Q: The target is a DUF6265 family protein from Robiginitalea, possibly one domain of it: MSKITLLPVLLILACTPTQKHNATPEKTTSTAVSETYFDWLVGRWERVGEELGKATYEFWEKAGDSEYTGFGFTLQDQDTIWQENMRLKRTGAAWALHVQAPEDPEPVVFFMTEFGPTGFTCENPELEFPKKIQYWKEEAGLHAAVSNTDMQISFAFRSEKSRNTEN

The starting nanobody, numbered sequentially, is: QVQLQESGGGLVQAGGSLRLSCAASGRTNLILSVGWFRQAPGKEREFVAAINLSDGSTNYADSVKGRFTISRDNAKNTVYLQMNSLKPEDTAVYYCAAVTRGVRSRFSLYWGQGTQVTVSS

Here is the predicted structure of the unmutated complex.
Amino acid sequence: MSKITLLPVLLILACTPTQKHNATPEKTTSTAVSETYFDWLVGRWERVGEELGKATYEFWEKAGDSEYTGFGFTLQDQDTIWQENMRLKRTGAAWALHVQAPEDPEPVVFFMTEFGPTGFTCENPELEFPKKIQYWKEEAGLHAAVSNTDMQISFAFRSEKSRNTEN
Amino acid sequence: QVQLQESGGGLVQAGGSLRLSCAASGRTNLILSVGWFRQAPGKEREFVAAINLSDGSTNYADSVKGRFTISRDNAKNTVYLQMNSLKPEDTAVYYCAAVTRGVRSRFSLYWGQGTQVTVSS
């Protein structure tokens, strides 16, 4: 039995100003659409509104029915100043976001606490920052936010396809 | 790997103004956001204002909206808090904090040592 139809409407309406407007899961978390959970995340994304001389990208691919892989990096004047690998994967009934810089021996894991048709929230309360990572899709782009109780950093991305104008 | 130095605190009469500075050193190109926090004696530390250094967006606590302005000078690696229309209730030690990309953890949070602001009636 699936509740996806109800979640898409609520999630779309809630994906604008605050994380509290994301669709709150109902009492039941049964899923009927296991193949396409987070397909909206797949793509090559470029952060908008960055300072001159910096460019941040996230590239996401579907690695299987229960796994997506991502690569995030920031360039400054042609140099990579930061990068990380990401894996969004399900183990059993639970999804988790694994984030690992190249030199780390193991990933930092954020457990998914809610999701809907176009968004999800992952949490790790043991960190000072961030305790929460959110991704969501709107009509024109992908959004992410990282936060704790006090501070939030928001990211807005456009698809690299939408940057390229024909003619 | 980031160090923060606050300055600009002091004694001011109610209705007056001060500008606080948060100068950053070290791996400053990895800083993503700088925030100001304050702690009055016997109270918990509270959020005041923050700026996202990549897109310039700002956020303020309700108690300071319209009176305080956060801004930055990228050439000096410095973030400012302009505090206008100061009230005795603004008396506190003010701290800046920076969120950075980290090496072992995805993000790191660094704190300055604080600067005292005292608003007399």

A: All structures here are modelled, and every stated effect on binding comes from a computed interface score, not an experiment.

Q: What does L53P/D55I/R106K do? In CDR2, L53 grazes target E51, and D55 grazes G49 and S154. CDR3's R106 forms salt bridges with target E84 and D104 and contacts V99.

A: Predicted affinity decreases, so the starting design remains the reference. I55 packs against target G49 and E50, but K106 bridges only to E84, and binder R72 loses its salt bridge to E51. Weaker charge pairing may be responsible.

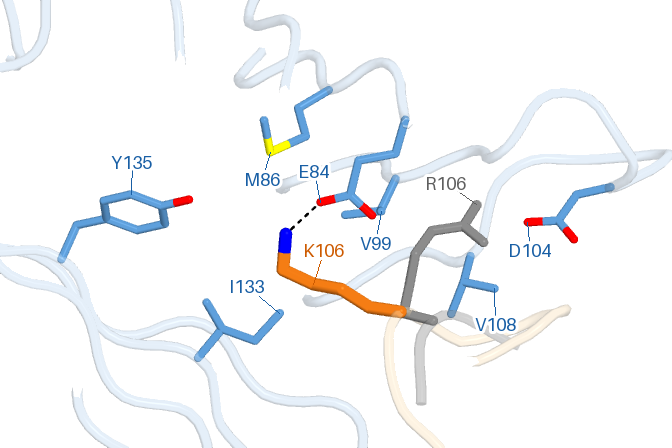
R106K near target E84 and D104, with the old side chain gray, the new one orange and target residues blue. Each close-up shows one of several predicted models, with close polar atoms joined by dashes; the description keeps to bonds found in a majority of the models.

Q: And F107Y? This CDR3 phenylalanine rests on target F129, P130 and V146.

A: It ranks about level, and the reference stays. Tyrosine keeps those contacts, and its hydroxyl appears to add nothing useful.

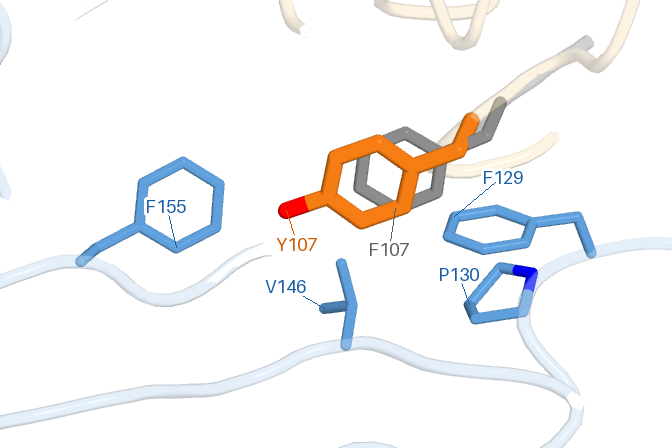
F107Y beside target F129, P130 and V146.

Q: What about V34P/L53G/V99F? CDR1's V34 grazes target M151, L53 grazes E51, and CDR3's V99 packs against F129, M151 and I153.

A: This mutant is far inferior by the score. F99 keeps those partners, but P34 and G53 make no lasting contact and the binder shifts. The ring may crowd the patch, or proline may distort the binder's backbone.

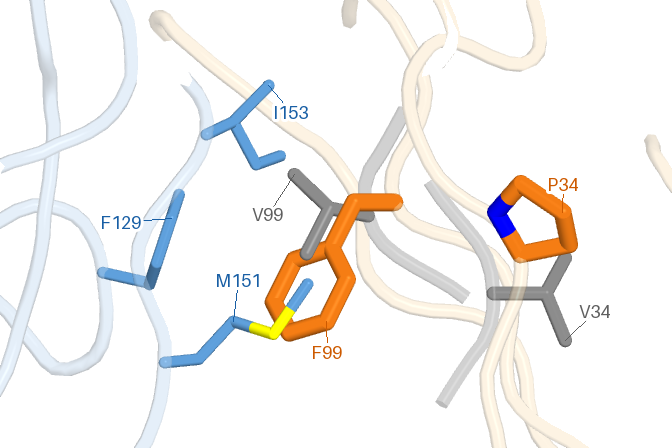
V99F and V34P near target F129, M151 and I153.

Q: How does V99I fare alone, on that same patch of target F129, M151 and I153?

A: Predicted affinity increases, making this the reference. Isoleucine's extra carbon probably fills the hydrophobic patch better while keeping valine's branched shape. Binder R106 also gains a salt bridge to target E58 and a hydrogen bond to Y135.

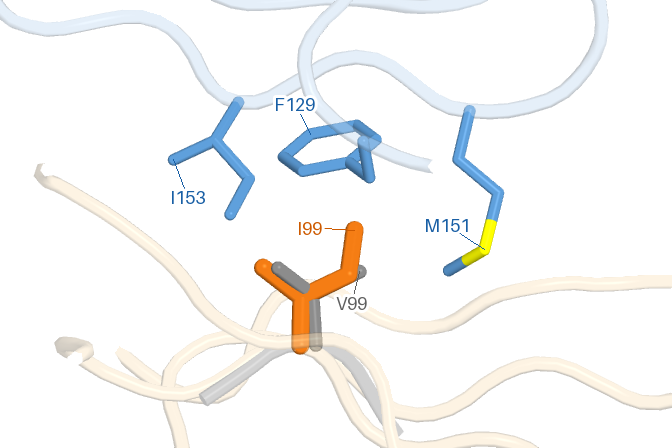
V99I against target F129, M151 and I153.

Q: What about N29G/S105I/F107Y? CDR1's N29 hydrogen-bonds to target K54 and Q76, CDR3's S105 grazes D104, V108 and F129, and F107 now also touches F155.

A: It ranks much lower. G29 keeps the backbone bond to target K54 but loses Q76, I105 merely grazes D104, and Y107 loses F155. Since F107Y was neutral earlier, the other substitutions are likelier culprits.

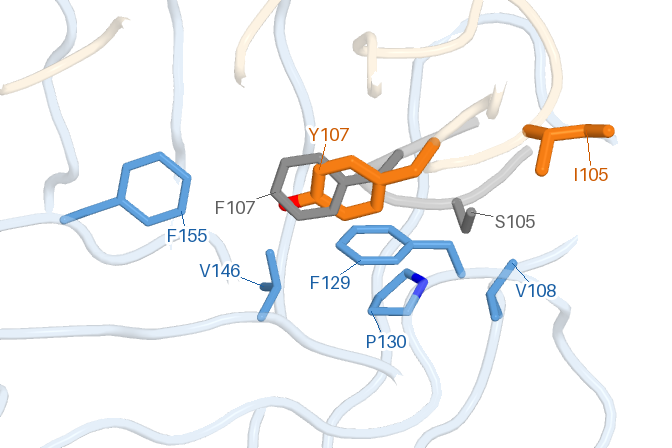
F107Y and S105I near target V108, F129 and P130.

Q: And R101K/L109Q, in CDR3? R101 lies against target W82 and F155, and L109 against E128 and F129.

A: Predicted affinity is far lower. K101 loses target F155, while Q109 trades E128 for a hydrogen bond to N148. That polar contact probably cannot replace the lost packing.

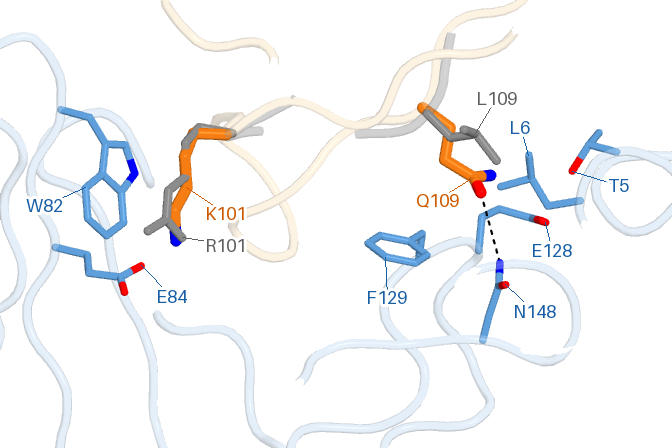
L109Q and R101K near target W82, E128 and N148, with the old binder overlaid on the new pose.

Q: What happens with G102P/R104Y/F107R, all in CDR3? G102 grazes target W82, R104 grazes V99, D104 and V108, and F107 covers F129, P130, V146 and F155.

A: It is superior by the score and becomes the reference. The pose shifts: P102 packs against target W82 and E84, while Y104 settles among E84, M86, V99, I133 and V146 and hydrogen-bonds to Y135. R107 only brushes E103. Proline may brace the loop so that position 104 reaches this pocket, though no substitution is isolated.

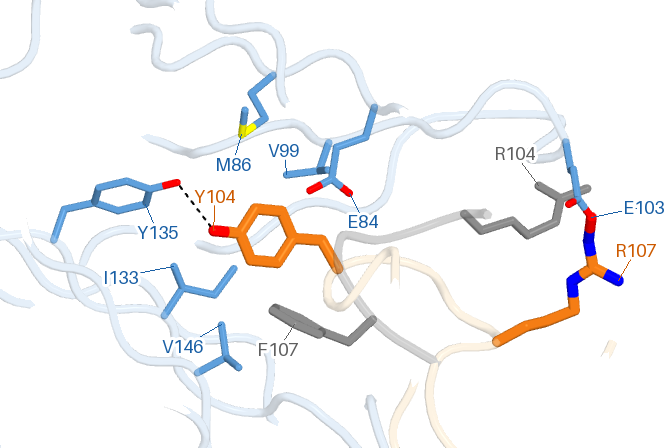
R104Y and F107R near target E84, E103 and Y135, with the old binder overlaid on the new pose.

Q: What of N59Q/Y104F? CDR2's N59 brushes target S2 and K3, and Y104 occupies that pocket, bonded to Y135.

A: Predicted affinity is essentially unchanged, and the reference stays. Q59 bonds to the backbone of target D150. F104 keeps the packing without the hydrogen bond, suggesting that the hydroxyl is dispensable.

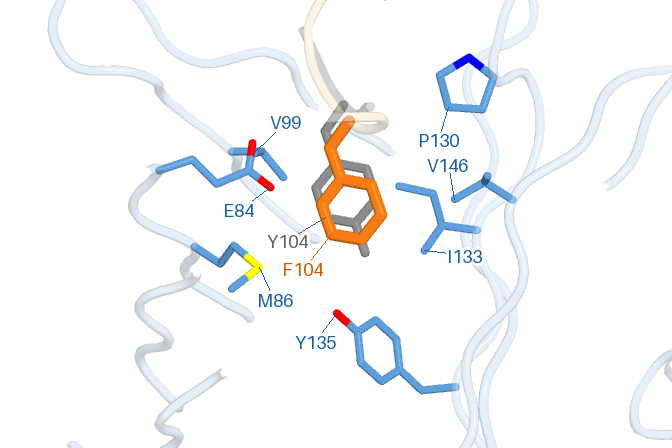
Y104F among target M86, I133 and Y135.

Q: And N59S/Y104F, replacing the same two residues?

A: This also ranks level and is not kept. F104 packs the same way while S59 makes no lasting contact, so the previous mutant's extra bond was probably not masking a cost of Y104F.

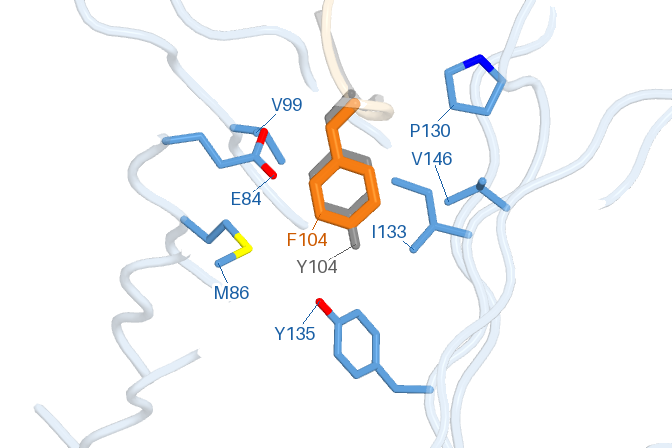
Y104F beside target E84, V99 and Y135.

Q: What does L30V/Y104R do? CDR1's L30 touches target I81 and W82, and Y104 fills the pocket beside E84 and Y135.

A: Predicted affinity is higher, and this becomes the reference. V30 keeps only target I81. R104 now forms salt bridges with E58 and E84, hydrogen-bonds to E84 and Y135, and packs against V99, F110 and I133. Arginine seems suited to a pocket both greasy and acidic, though L30V may contribute. The starting design's R104 barely engaged, so the reshaped loop probably matters.

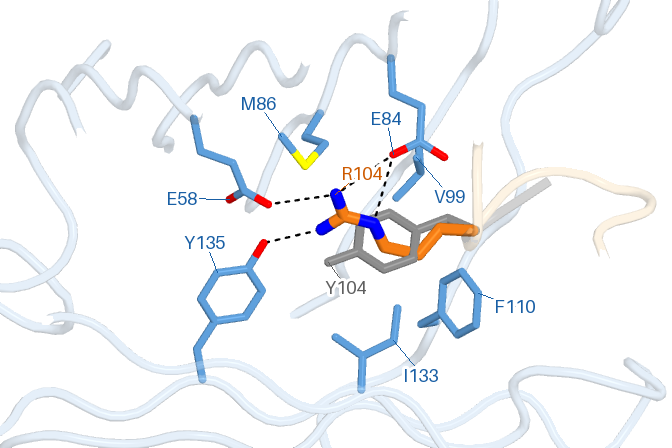
Y104R among target E58, E84, F110 and Y135.

Q: How about S33E/G35I/S108N? In CDR1, S33 touches target I153 and G35 grazes M151. CDR3's S108 bonds to the backbone of target F129.

A: The mutant ranks lower. E33 and N108 keep those contacts and I35 packs against target M151, but framework F47 loses M151. Larger side chains may displace their neighbours, and glutamate is a poor match for a hydrophobic surface.

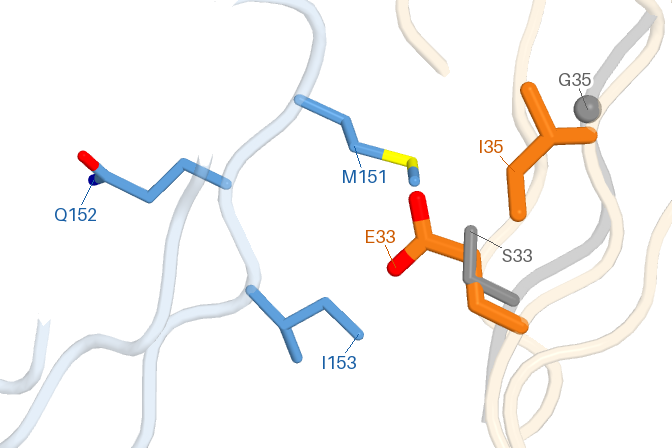
S33E and G35I near target M151 and I153.

Q: And S33W/I99L/R104V? S33 touches target I153, I99 covers F129, M151 and I153, and R104 pairs with E58 and E84.

A: Predicted affinity decreases sharply. The binder shifts, W33 reaches target M151 as L99 loses it, and V104 moves to F129 and P130. Valine is short and uncharged, so vacating the pocket is a likely cost.

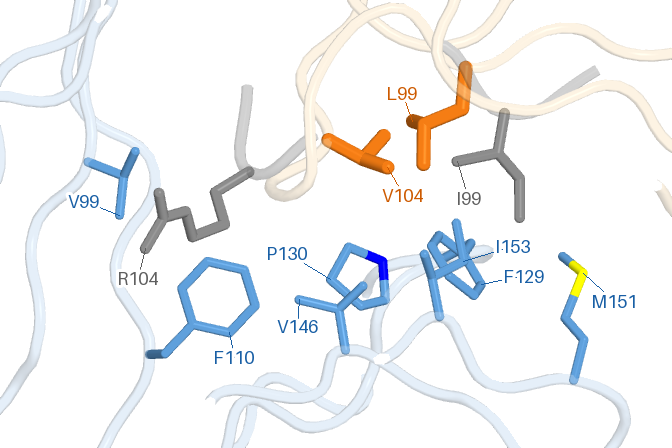
R104V and I99L near target F129, P130 and I153.

Q: What about L32F/R106K? CDR1's L32 rests on target I153, and R106 now makes a backbone hydrogen bond to D104.

A: It is markedly inferior by the score. F32 adds target F155, but K106 swaps the D104 bond for contact with V108. Binder S33 loses I153, and F47 loses D150 and M151, so the larger ring may unseat that face.

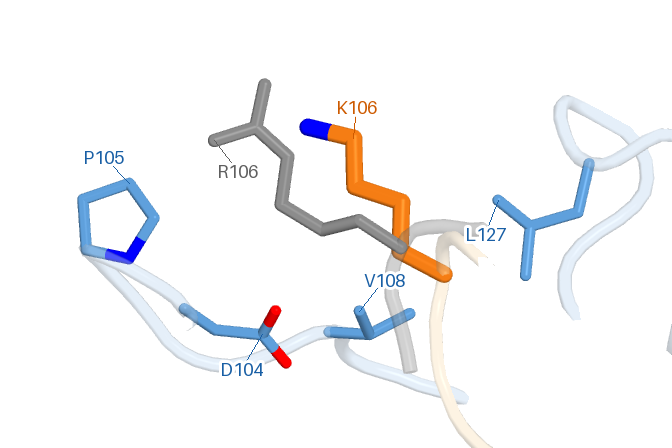
R106K near target D104 and V108.

Q: What happens with P102Y/S105Y/L109N? P102 packs against target W82, E84 and A101, S105 has only glancing contacts, and L109 lies on E128 and F129.

A: It ranks far lower. All three new residues merely skim the target, the pose moves, and binder R104 loses its bridge to target E58. Losing proline's rigidity and leucine's packing could both contribute.

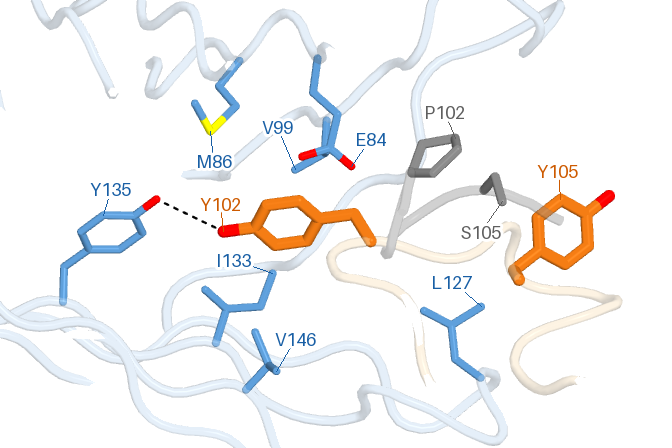
P102Y and S105Y near target E84, V99 and L127, with the old binder overlaid on the new pose.

Q: And I99P alone, where isoleucine covers target F129, M151 and I153?

A: Predicted affinity holds about steady, and the reference keeps I99. Proline retains those contacts, so a compact nonpolar side chain seems sufficient. Binder S105 gains hydrogen bonds to target E84, perhaps offsetting those lost by R106 and S108.

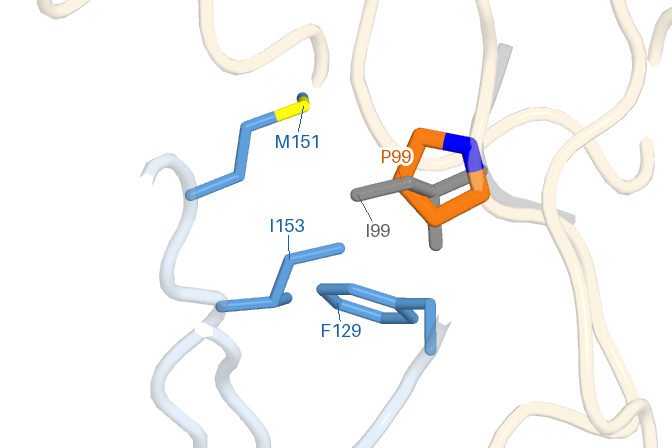
I99P against target F129, M151 and I153.

Q: What of P102D/S105I/R106I? P102 sits on target W82, E84 and A101, S105 grazes E84 and its surroundings, and R106 bonds to D104.

A: Predicted affinity is much lower. None of the replacements holds a contact, and binder R104 loses target F110 and its backbone bond to E84. Aspartate may be repelled by E84, and the loop probably loosens without proline.

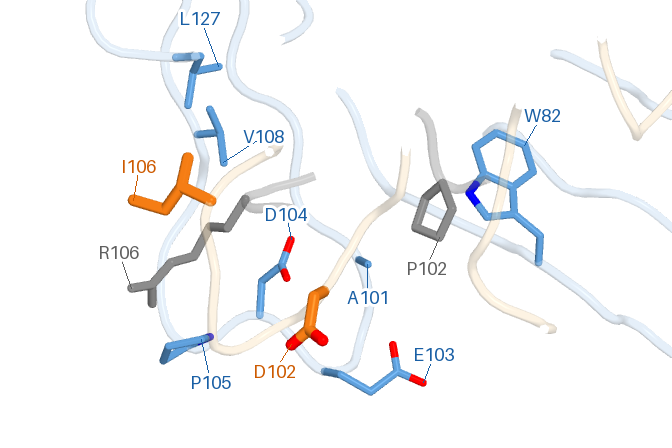
R106I and P102D near target W82, A101 and D104.

Q: How does G35W/I99F/R104M fare? G35 grazes target M151, I99 covers the neighbouring hydrophobic patch, and R104 bridges to E58 and E84.

A: By the score it is far inferior. W35 packs against target M151 and I153, and F99 trades M151 for V146, but M104 makes no lasting contact. The added bulk may keep CDR3 out of the pocket, and methionine offers the glutamates no charge.

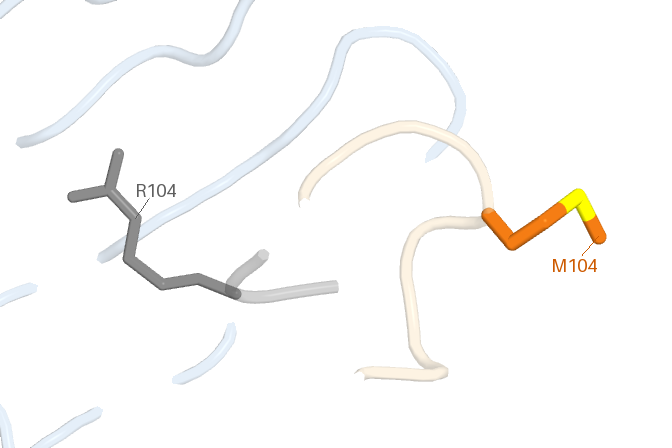
R104M, with the old binder overlaid on the new pose and no target residue close enough to draw.

Q: And N29Y/I99W/R104W? N29 bonds to target K54 and Q76, I99 covers F129, M151 and I153, and R104 fills the acidic pocket.

A: Predicted affinity decreases greatly. The binder shifts, and Y29 exchanges its hydrogen bonds for packing against target W82. W99 keeps its partners, but W104 lies outside the pocket, on target D104, P105 and E106. Tyrosine and phenylalanine fit at 104, so tryptophan may be too large, or the other substitutions may pull it away.

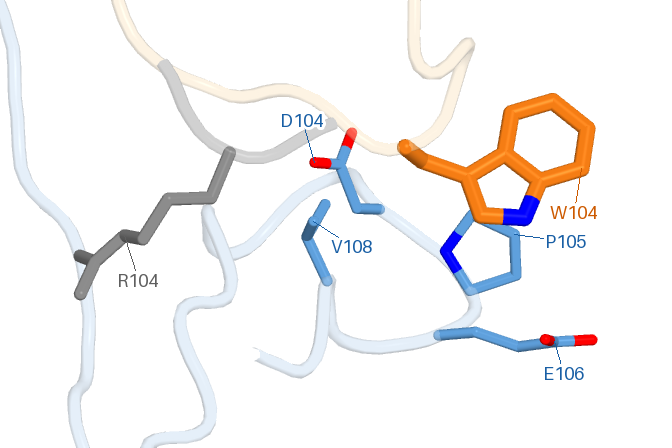
R104W beside target D104, P105 and E106.

Q: Which design ranks highest overall?

A: The reference reached with L30V/Y104R, whose predicted affinity is far higher than the start's and whose modelled interface is confident. It carries L30V/V99I/G102P/F107R, with position 104 back to arginine: QVQLQESGGGLVQAGGSLRLSCAASGRTNVILSVGWFRQAPGKEREFVAAINLSDGSTNYADSVKGRFTISRDNAKNTVYLQMNSLKPEDTAVYYCAAITRPVRSRRSLYWGQGTQVTVSS

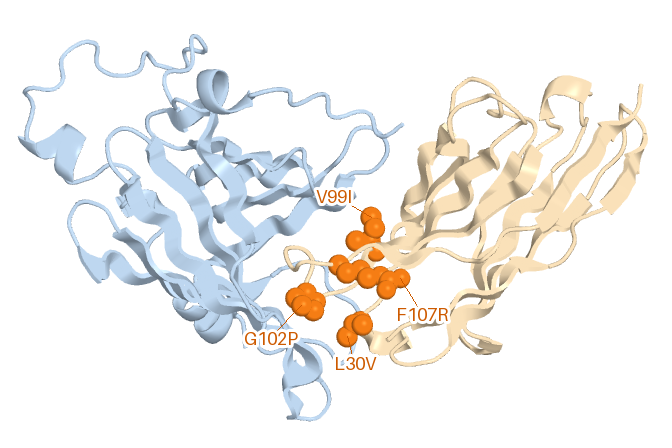
The final complex, with the target pale blue, the binder pale orange and side chains that differ from the start as orange spheres.

Q: What does this target want from a binder?

A: The predictions favor a CDR3 that combines compact hydrophobic packing with a well-placed positive charge. Binder position 99 suits isoleucine or proline against target F129, M151 and I153. Proline at 102 rests on target W82 and appears to set up position 104, where arginine meets target E58, E84 and Y135. Tyrosine or phenylalanine is a workable alternative at 104.

Around that core, the predictions favor keeping binder N29 bonded to target Q76, L32 and S33 on I153, F37 and F47 on D150 and M151, and L109 on E128 and F129. They disfavor bulky residues at binder positions 32, 33, 35, 99 and 105, polar replacements for L109, and losing P102 or the arginines at 101, 104 and 106. These warnings come from combined substitutions, so each one individually remains an inference.